Editing a nanobody against an XRE-family transcriptional regulator

The target was a transcriptional regulator with an XRE-family HTH domain from Actinomycetota, possibly just one domain of it.

Target sequence: MVLLRRYIGGVLREYRAERNLTLHEVAKPARVSKGYLSEVERGKKEASSEVLAAVAAALDVPLSQIILDVGFKMAATEGIIPDSVPADLVDRYGSELVEL

Starting nanobody, numbered sequentially like the target: QVQLVESGGGLVQPGGSLRLSCAASGFNFSSYDMYWVRQAPGKGPEWLSHMDDFFGITKYTDSVKGRFTISRDNAKNTLYLQMNSLKPDDTAVYYCVAIRIIPRLETYWGQGTQVTVSS

Backbone model:
């Protein structure tokens, strides 16, 4: 079983990479150290709700979107096609994606 | 430009084996969940196997569990499907599919490779 913090860390790292931001550029406005953020991204540290909110704000991503993405990634590894698959994903692949 | 190109299909006798390859280019292969999907004549698509991008966890549908193995080589940007103990019911066009949801949903399909299992 993969721990929740590893999924959270992966999602945060993906958003930082997509935004082309350094650890410093996210950590500074989130008021955490670069080292701490690196540990969070690698799933080695638990981030508090307050830290998650601050990092999400620094990434310019709603915290709710981060939670949804985490849920999707977890559900995908728990089954092939989770019941929380976004509607546009279902529309593009039909009912087979939902049934996997 | 994004491309997924399947290869390794062909004609094989029942009980035989094939290894399919899917060469990826034009995107960061390691950022995508990868899937194998097949479509048999007259049937809808069947999603066979999944490998997640974060951890490399693999999942299989019941019809292929124990016979098929998904794997990938990130250095070669290539996904594989090892197919053993092939049956006539495995006859289909096989597609690799790349899916990413961050920051937005992106999906790419290969053109497919034919697998025919027949005496």
């Amino acid at each position: 079983m993969v721990l929740l913090r590893r999924y959270i860390g992966g999602v945060l790292r993906e958003y930082r990479a997509e935004r082309n931001l350094t650890l410093h550029e996210v950590a500074k406005p989130a008021r955490v150290s670069k080292g701490y953020l690196s540990e969070v991204e690698r799933g080695k540290k638990e981030a508090s709700s307050e830290v998650l909110a601050a990092v999400a704000a620094a990434l310019d991503v709603p915290l709710s979107q981060i939670i949804l993405d985490v849920g999707f990634k977890m559900a995908a590894t728990e089954g092939i096609i989770p019941d929380s698959v976004p509607a546009d994903l279902v529309d593009r692949y039909g009912s087979e994606l939902v049934e996997l | 430009q994004v491309q997924l190109v399947e290869s390794g299909g062909g004609l094989v006798q029942p009980g035989g084996s094939l290894r399919l390859s899917c060469a990826a280019s034009g995107f960061n292969f390691s950022s995508y969940d990868m899937y194998w999907v097949r479509q048999a004549p007259g049937k809808g698509p069947e999603w066979l196997s999944h490998m997640d991008d974060f951890f490399g966890i693999t999942k299989y549908t019941d019809s292929v569990k124990g016979r098929f193995t998904i794997s990938r080589d990130n250095a070669k940007n290539t996904l594989y499907l090892q197919m053993n103990s092939l049956k006539p019911d495995d006859t289909a066009v096989y597609y690799c599919v790349a899916i990413r949801i961050i920051p937005r949903l992106e999906t790419y399909w290969g053109q497919g490779t034919q697998v025919t299992v027949s005496s």

All structures and binding outcomes here were predicted by computation, not measured.

The first candidate was P103V in the binder's CDR3. With it applied, predicted binding was enhanced. P103 had rested against target E18. Valine kept that contact, reached target E14 and Y15, and made a backbone hydrogen bond to target D69 as the pose shifted. Proline lacks a backbone NH, so supplying one plausibly helped. This became the best design so far.

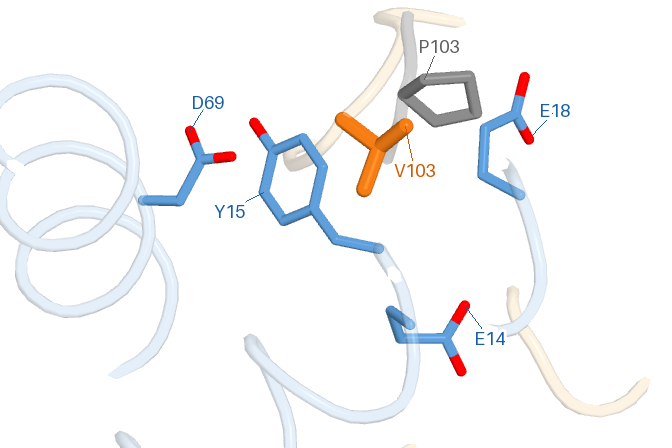
P103V beside target E14, Y15, E18 and D69, with the old side chain gray, the new one orange and target residues blue. In every panel, a dashed line is a polar contact in that particular model; the text goes by what most predictions agree on, which may be fewer bonds.

Next came D52G in CDR2 with L105T and Y108D in CDR3. The predicted outcome for engagement of the target was a large loss. D52 had touched target T77, L105 had lain against target L89 and Y93, and Y108 had no regular partner. The variant found no reliable pose, leaving the cause unresolved, and was dropped.

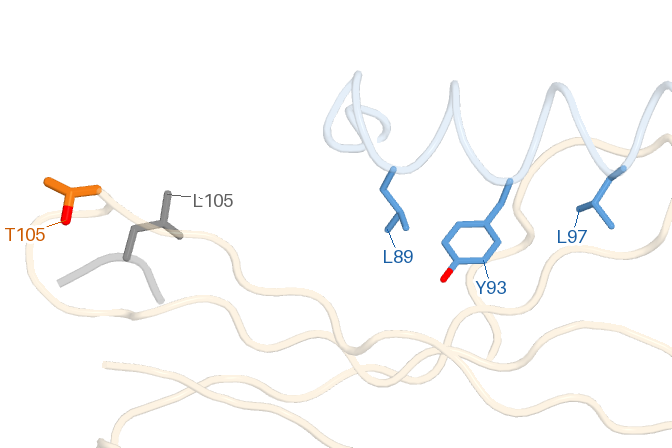
L105T with target L89, Y93 and L97.

After F55L in CDR2 and I102S in CDR3, the binder was expected to bind far more loosely. F55 had covered target V2, R6 and Y7, while I102 had nestled among target V11, E14, D69 and K73. No dependable pose emerged. Both edits shrank hydrophobic side chains, so lost nonpolar contact was a plausible cause. Neither was kept.

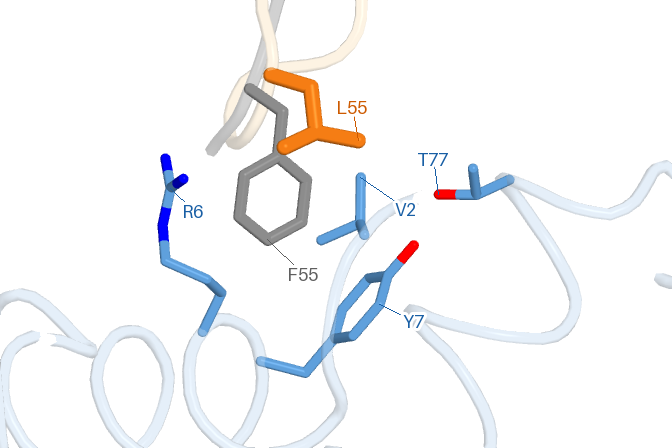
F55L with target V2, R6, Y7 and T77.

For the variant with S31R in CDR1 and L105R in CDR3, predicted binding strength grew. S31 had hydrogen-bonded to target E14, whereas arginine formed salt bridges with both E14 and E18 in a shifted pose. R105 gave up the leucine's contacts with target L89 and Y93. Positive charge beside the glutamates was the likelier benefit, though it was not tested alone. Both edits were carried forward.

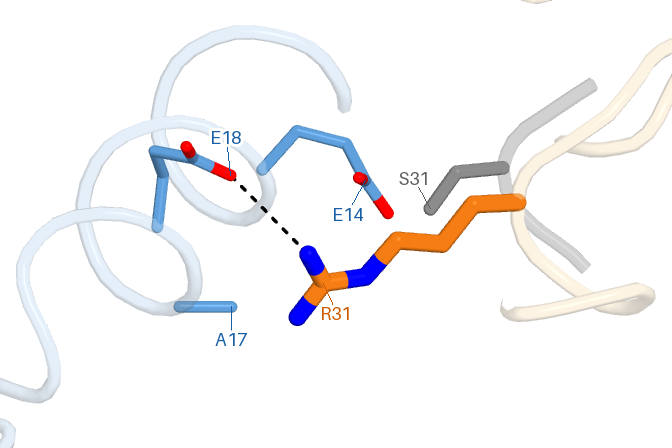
S31R with target E14, A17 and E18.

With D53K in CDR2 and I99V in CDR3 applied, predicted binding was greatly reduced. D53 had paired with target K73, despite lying near the like charge of target E14, and I99 had only grazed target P82. The variant's placement was uncertain. A lysine facing K73 may have turned attraction into repulsion. The pair was discarded.

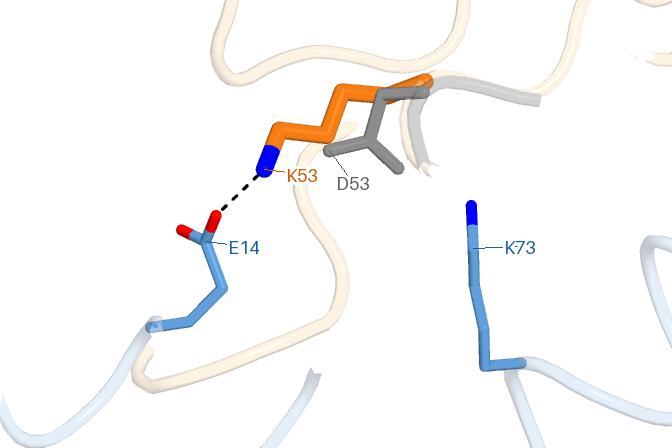
D53K with target E14 and K73.

The computed outcome of H50F in CDR2 and I102R in CDR3 was a large loss. H50 had hydrogen-bonded to the backbone of target A76, which a phenylalanine side chain cannot do. Arginine brought length and charge to I102's place by target V11 and K73. Either could explain why no convincing pose appeared, and both were left behind.

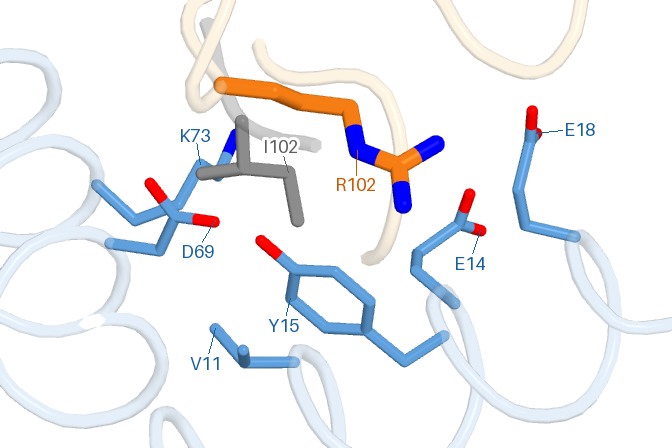
I102R, laid onto the earlier design's pose, with target V11, E14, Y15, E18, D69 and K73.

After Y35W in CDR1 and I102H in CDR3, the binder was predicted to bind much more weakly. Y35 had only brushed target A76, and the variant again had no trustworthy pose. Serine, arginine and histidine together suggested that binder position 102 disliked polar side chains, although each had come with another edit. The best design so far stood.

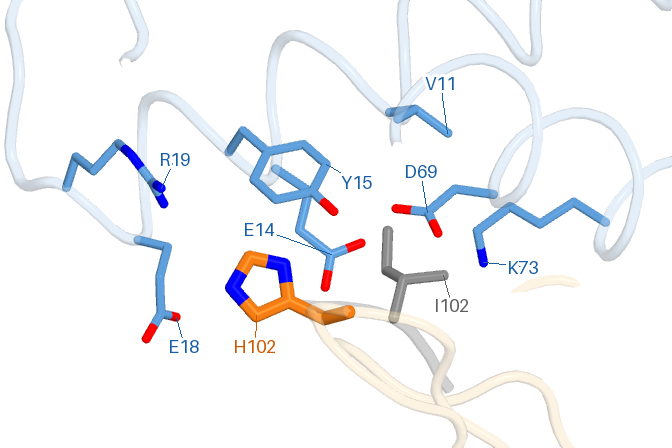
I102H with target V11, E14, Y15, E18, R19, D69 and K73.

For the R100Y and R105L variant, both edits in CDR3, modelled binding strength shrank sharply. Tyrosine replaced R100's salt bridges to target E14 and E18 with hydrogen bonds, and the restored L105 found no lasting contact. The pose moved, and binder F54 and V103 came away from E14. Losing positive charge at the glutamates probably mattered. The edits were not retained.

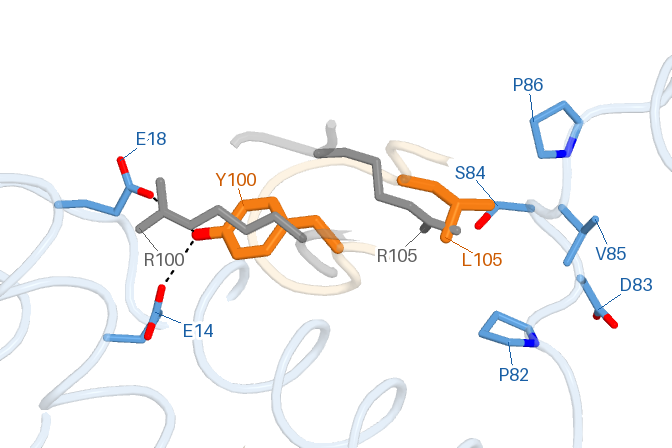
R100Y and R105L with target E14, E18 and P82 through P86.

With D33F alone applied in CDR1, predicted binding was strongly reduced. The aspartate's salt bridge to target K73 gave way to ring contacts with target A76 and T77. The pose shifted, and binder R31 lost its bridge to target E14. Hydrophobic packing apparently could not replace the charge pair, so D33 stayed.

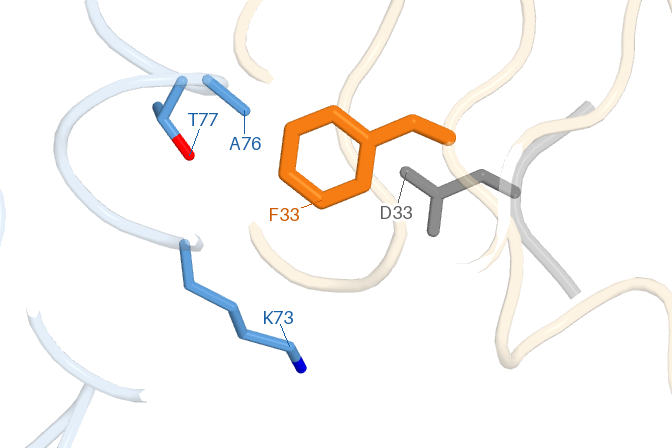
D33F with target K73, A76 and T77.

The predicted outcome of R31M in CDR1 and F55A in CDR2 was a large loss. Methionine touched target E14 and A17 but could not form the arginine's salt bridges. Alanine merely skimmed target R6, where the ring had also covered V2 and Y7. Binder F54 and I57 picked up those two residues, seemingly without compensating, and V103 lost its bond to target D69. Both edits were set aside.

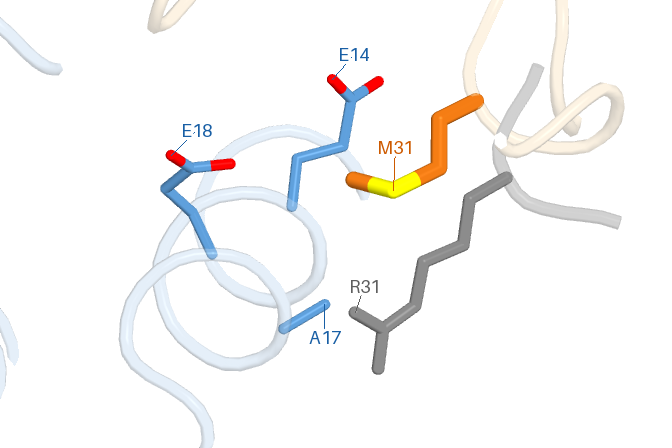
R31M with target E14, A17 and E18.

After R100K and I102V in CDR3, the binder was expected to bind tighter. Lysine kept the salt bridge to target E14, though not the one to E18. Valine held all of the isoleucine's contacts and added target Y15. Unlike earlier replacements at these positions, these preserved positive charge and branched hydrophobic character, which may be why they suited. This became the best design so far.

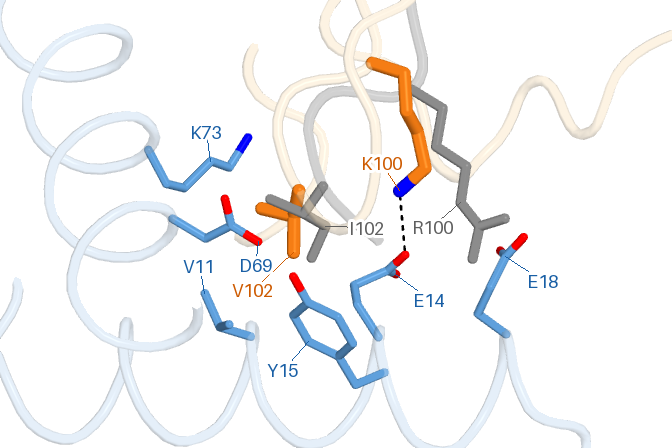
I102V and R100K with target V11, E14, Y15, E18, D69 and K73.

For the variant with D53N and I57L in CDR2 and I99V in CDR3, predicted binding strength grew. Asparagine hydrogen-bonded to target K73 in place of the salt bridge, removing the negative charge near target E14. L57 kept target T77 and added V2, while V99 let go of target P82. Less repulsion and broader packing could both have contributed. All three were carried forward, and this tolerance of I99V pointed to D53K as the earlier problem.

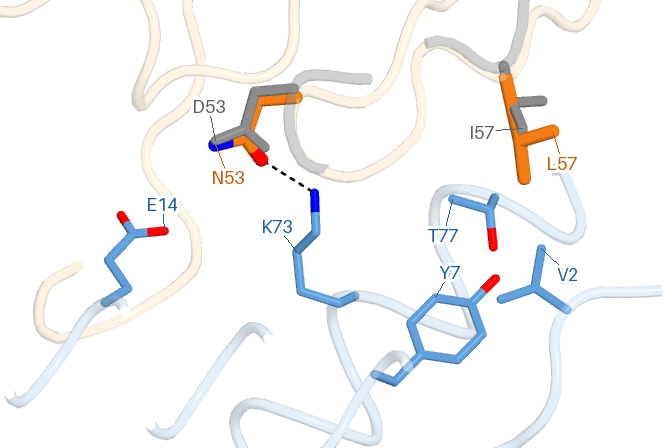
I57L and D53N with target V2, Y7, E14, K73 and T77.

With D33E in CDR1 and F54L in CDR2 applied, predicted binding was reduced. Glutamate still paired with target K73, but binder D52 lost its own bridge to that lysine. Leucine kept the ring's contacts with target G10 and K73 but missed V11. Even these conservative edits appeared to disturb the fit, and neither was adopted.

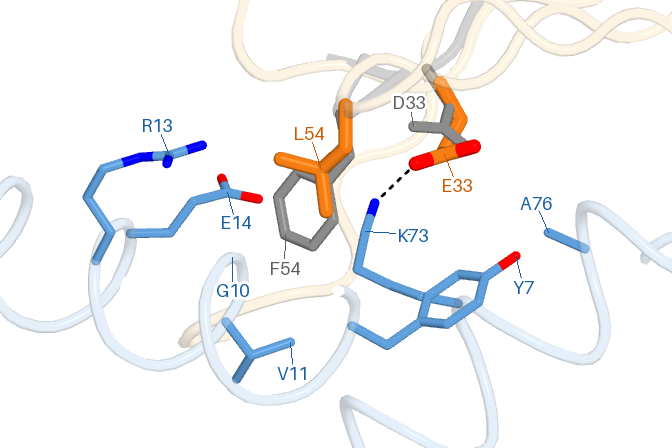
F54L and D33E with target Y7, G10, V11, R13, E14, K73 and A76.

The computed outcome of F55S in CDR2 and V103S in CDR3 was a loss. S55 no longer held target V2, R6 or Y7. S103 kept the backbone bond to target D69 and added hydrogen bonds with target Y15 and E18. The missing ring was the likelier cause, consistent with the leucine and alanine variants at 55. The best design so far was unchanged.

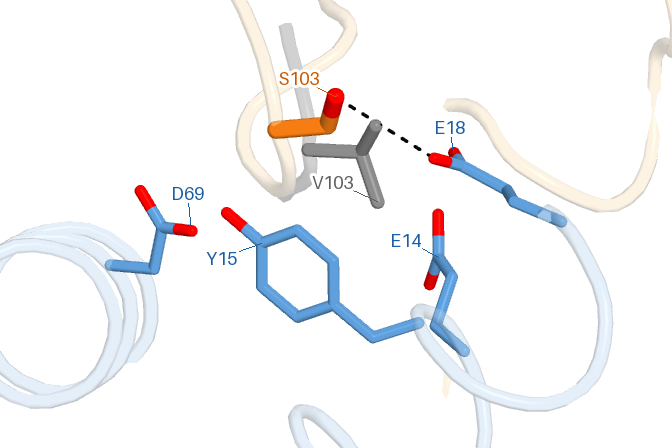
V103S with target E14, Y15, E18 and D69.

After F54R in CDR2 with R105N and T107W in CDR3, the binder was predicted to bind far more loosely. R54 still touched target G10 and reached the backbone of E41, but left V11 and K73. N105 lost the contact R105 had by then made with target F72, while W107 gained one with target P82. The surrendered packing may have outweighed the additions. None was kept.

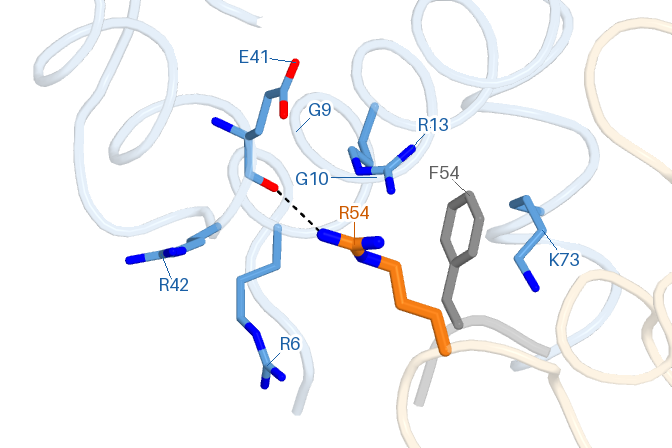
F54R with target R6, G9, G10, R13, E41, R42 and K73.

For the variant with D33Y in CDR1 and H50Y in CDR2, predicted binding strength fell steeply. No credible pose remained. The edits removed the acid facing target K73 and the histidine bonded to target A76, echoing the earlier phenylalanines at those positions. Both were rejected.

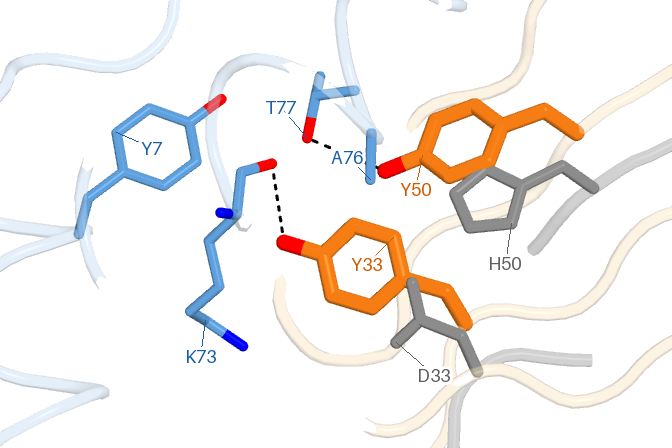
D33Y and H50Y with target Y7, K73, A76 and T77.

With N53Y alone applied in CDR2, predicted binding was greatly reduced. Tyrosine gave up the hydrogen bond to target K73 and instead bonded and packed with target E14, while binder L57 slipped off target T77. Position 53 seemed to need a small partner for K73, so N53 stayed.

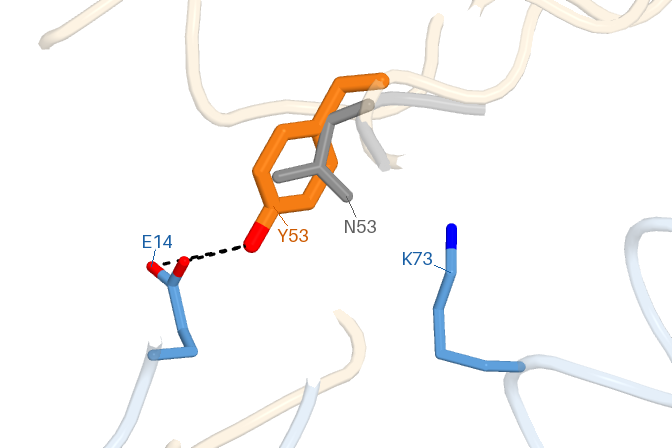
N53Y with target E14 and K73.

The best design overall carried S31R, D53N, I57L, I99V, R100K, I102V, P103V and L105R. Its predicted binding was far better than the start's, and its interface was modelled with confidence.

Final sequence: QVQLVESGGGLVQPGGSLRLSCAASGFNFSRYDMYWVRQAPGKGPEWLSHMDNFFGLTKYTDSVKGRFTISRDNAKNTLYLQMNSLKPDDTAVYYCVAVKIVVRRETYWGQGTQVTVSS

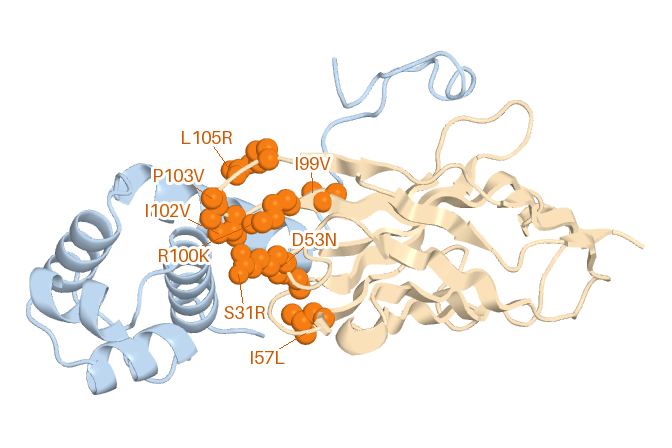
The final complex, with the target pale blue, the binder pale orange and side chains that differ from the start as orange spheres.

The predictions favored a binder that answered two oppositely charged sites. Target E14 and E18 suited positive side chains, supplied in the final model by binder R31, K100 and R104. Target K73 suited short acidic or polar partners, namely binder D33, D52 and N53. Around these, the models favored phenylalanine at binder 54 against target G10 and V11, phenylalanine at 55 against target V2, R6 and Y7, and histidine at 50 bonded to the backbone of target A76. In CDR3, they favored a small branched hydrophobe at 102 by target V11 and Y15, and valine at 103 with its backbone bonded to target D69.

The clearest things to avoid, each tested alone, were phenylalanine at binder 33 and tyrosine at 53. Evidence from combined edits also argued against lysine at 53, polar residues at 102, larger rings at 50, losing the charge at 31 or 100, and replacing either CDR2 phenylalanine.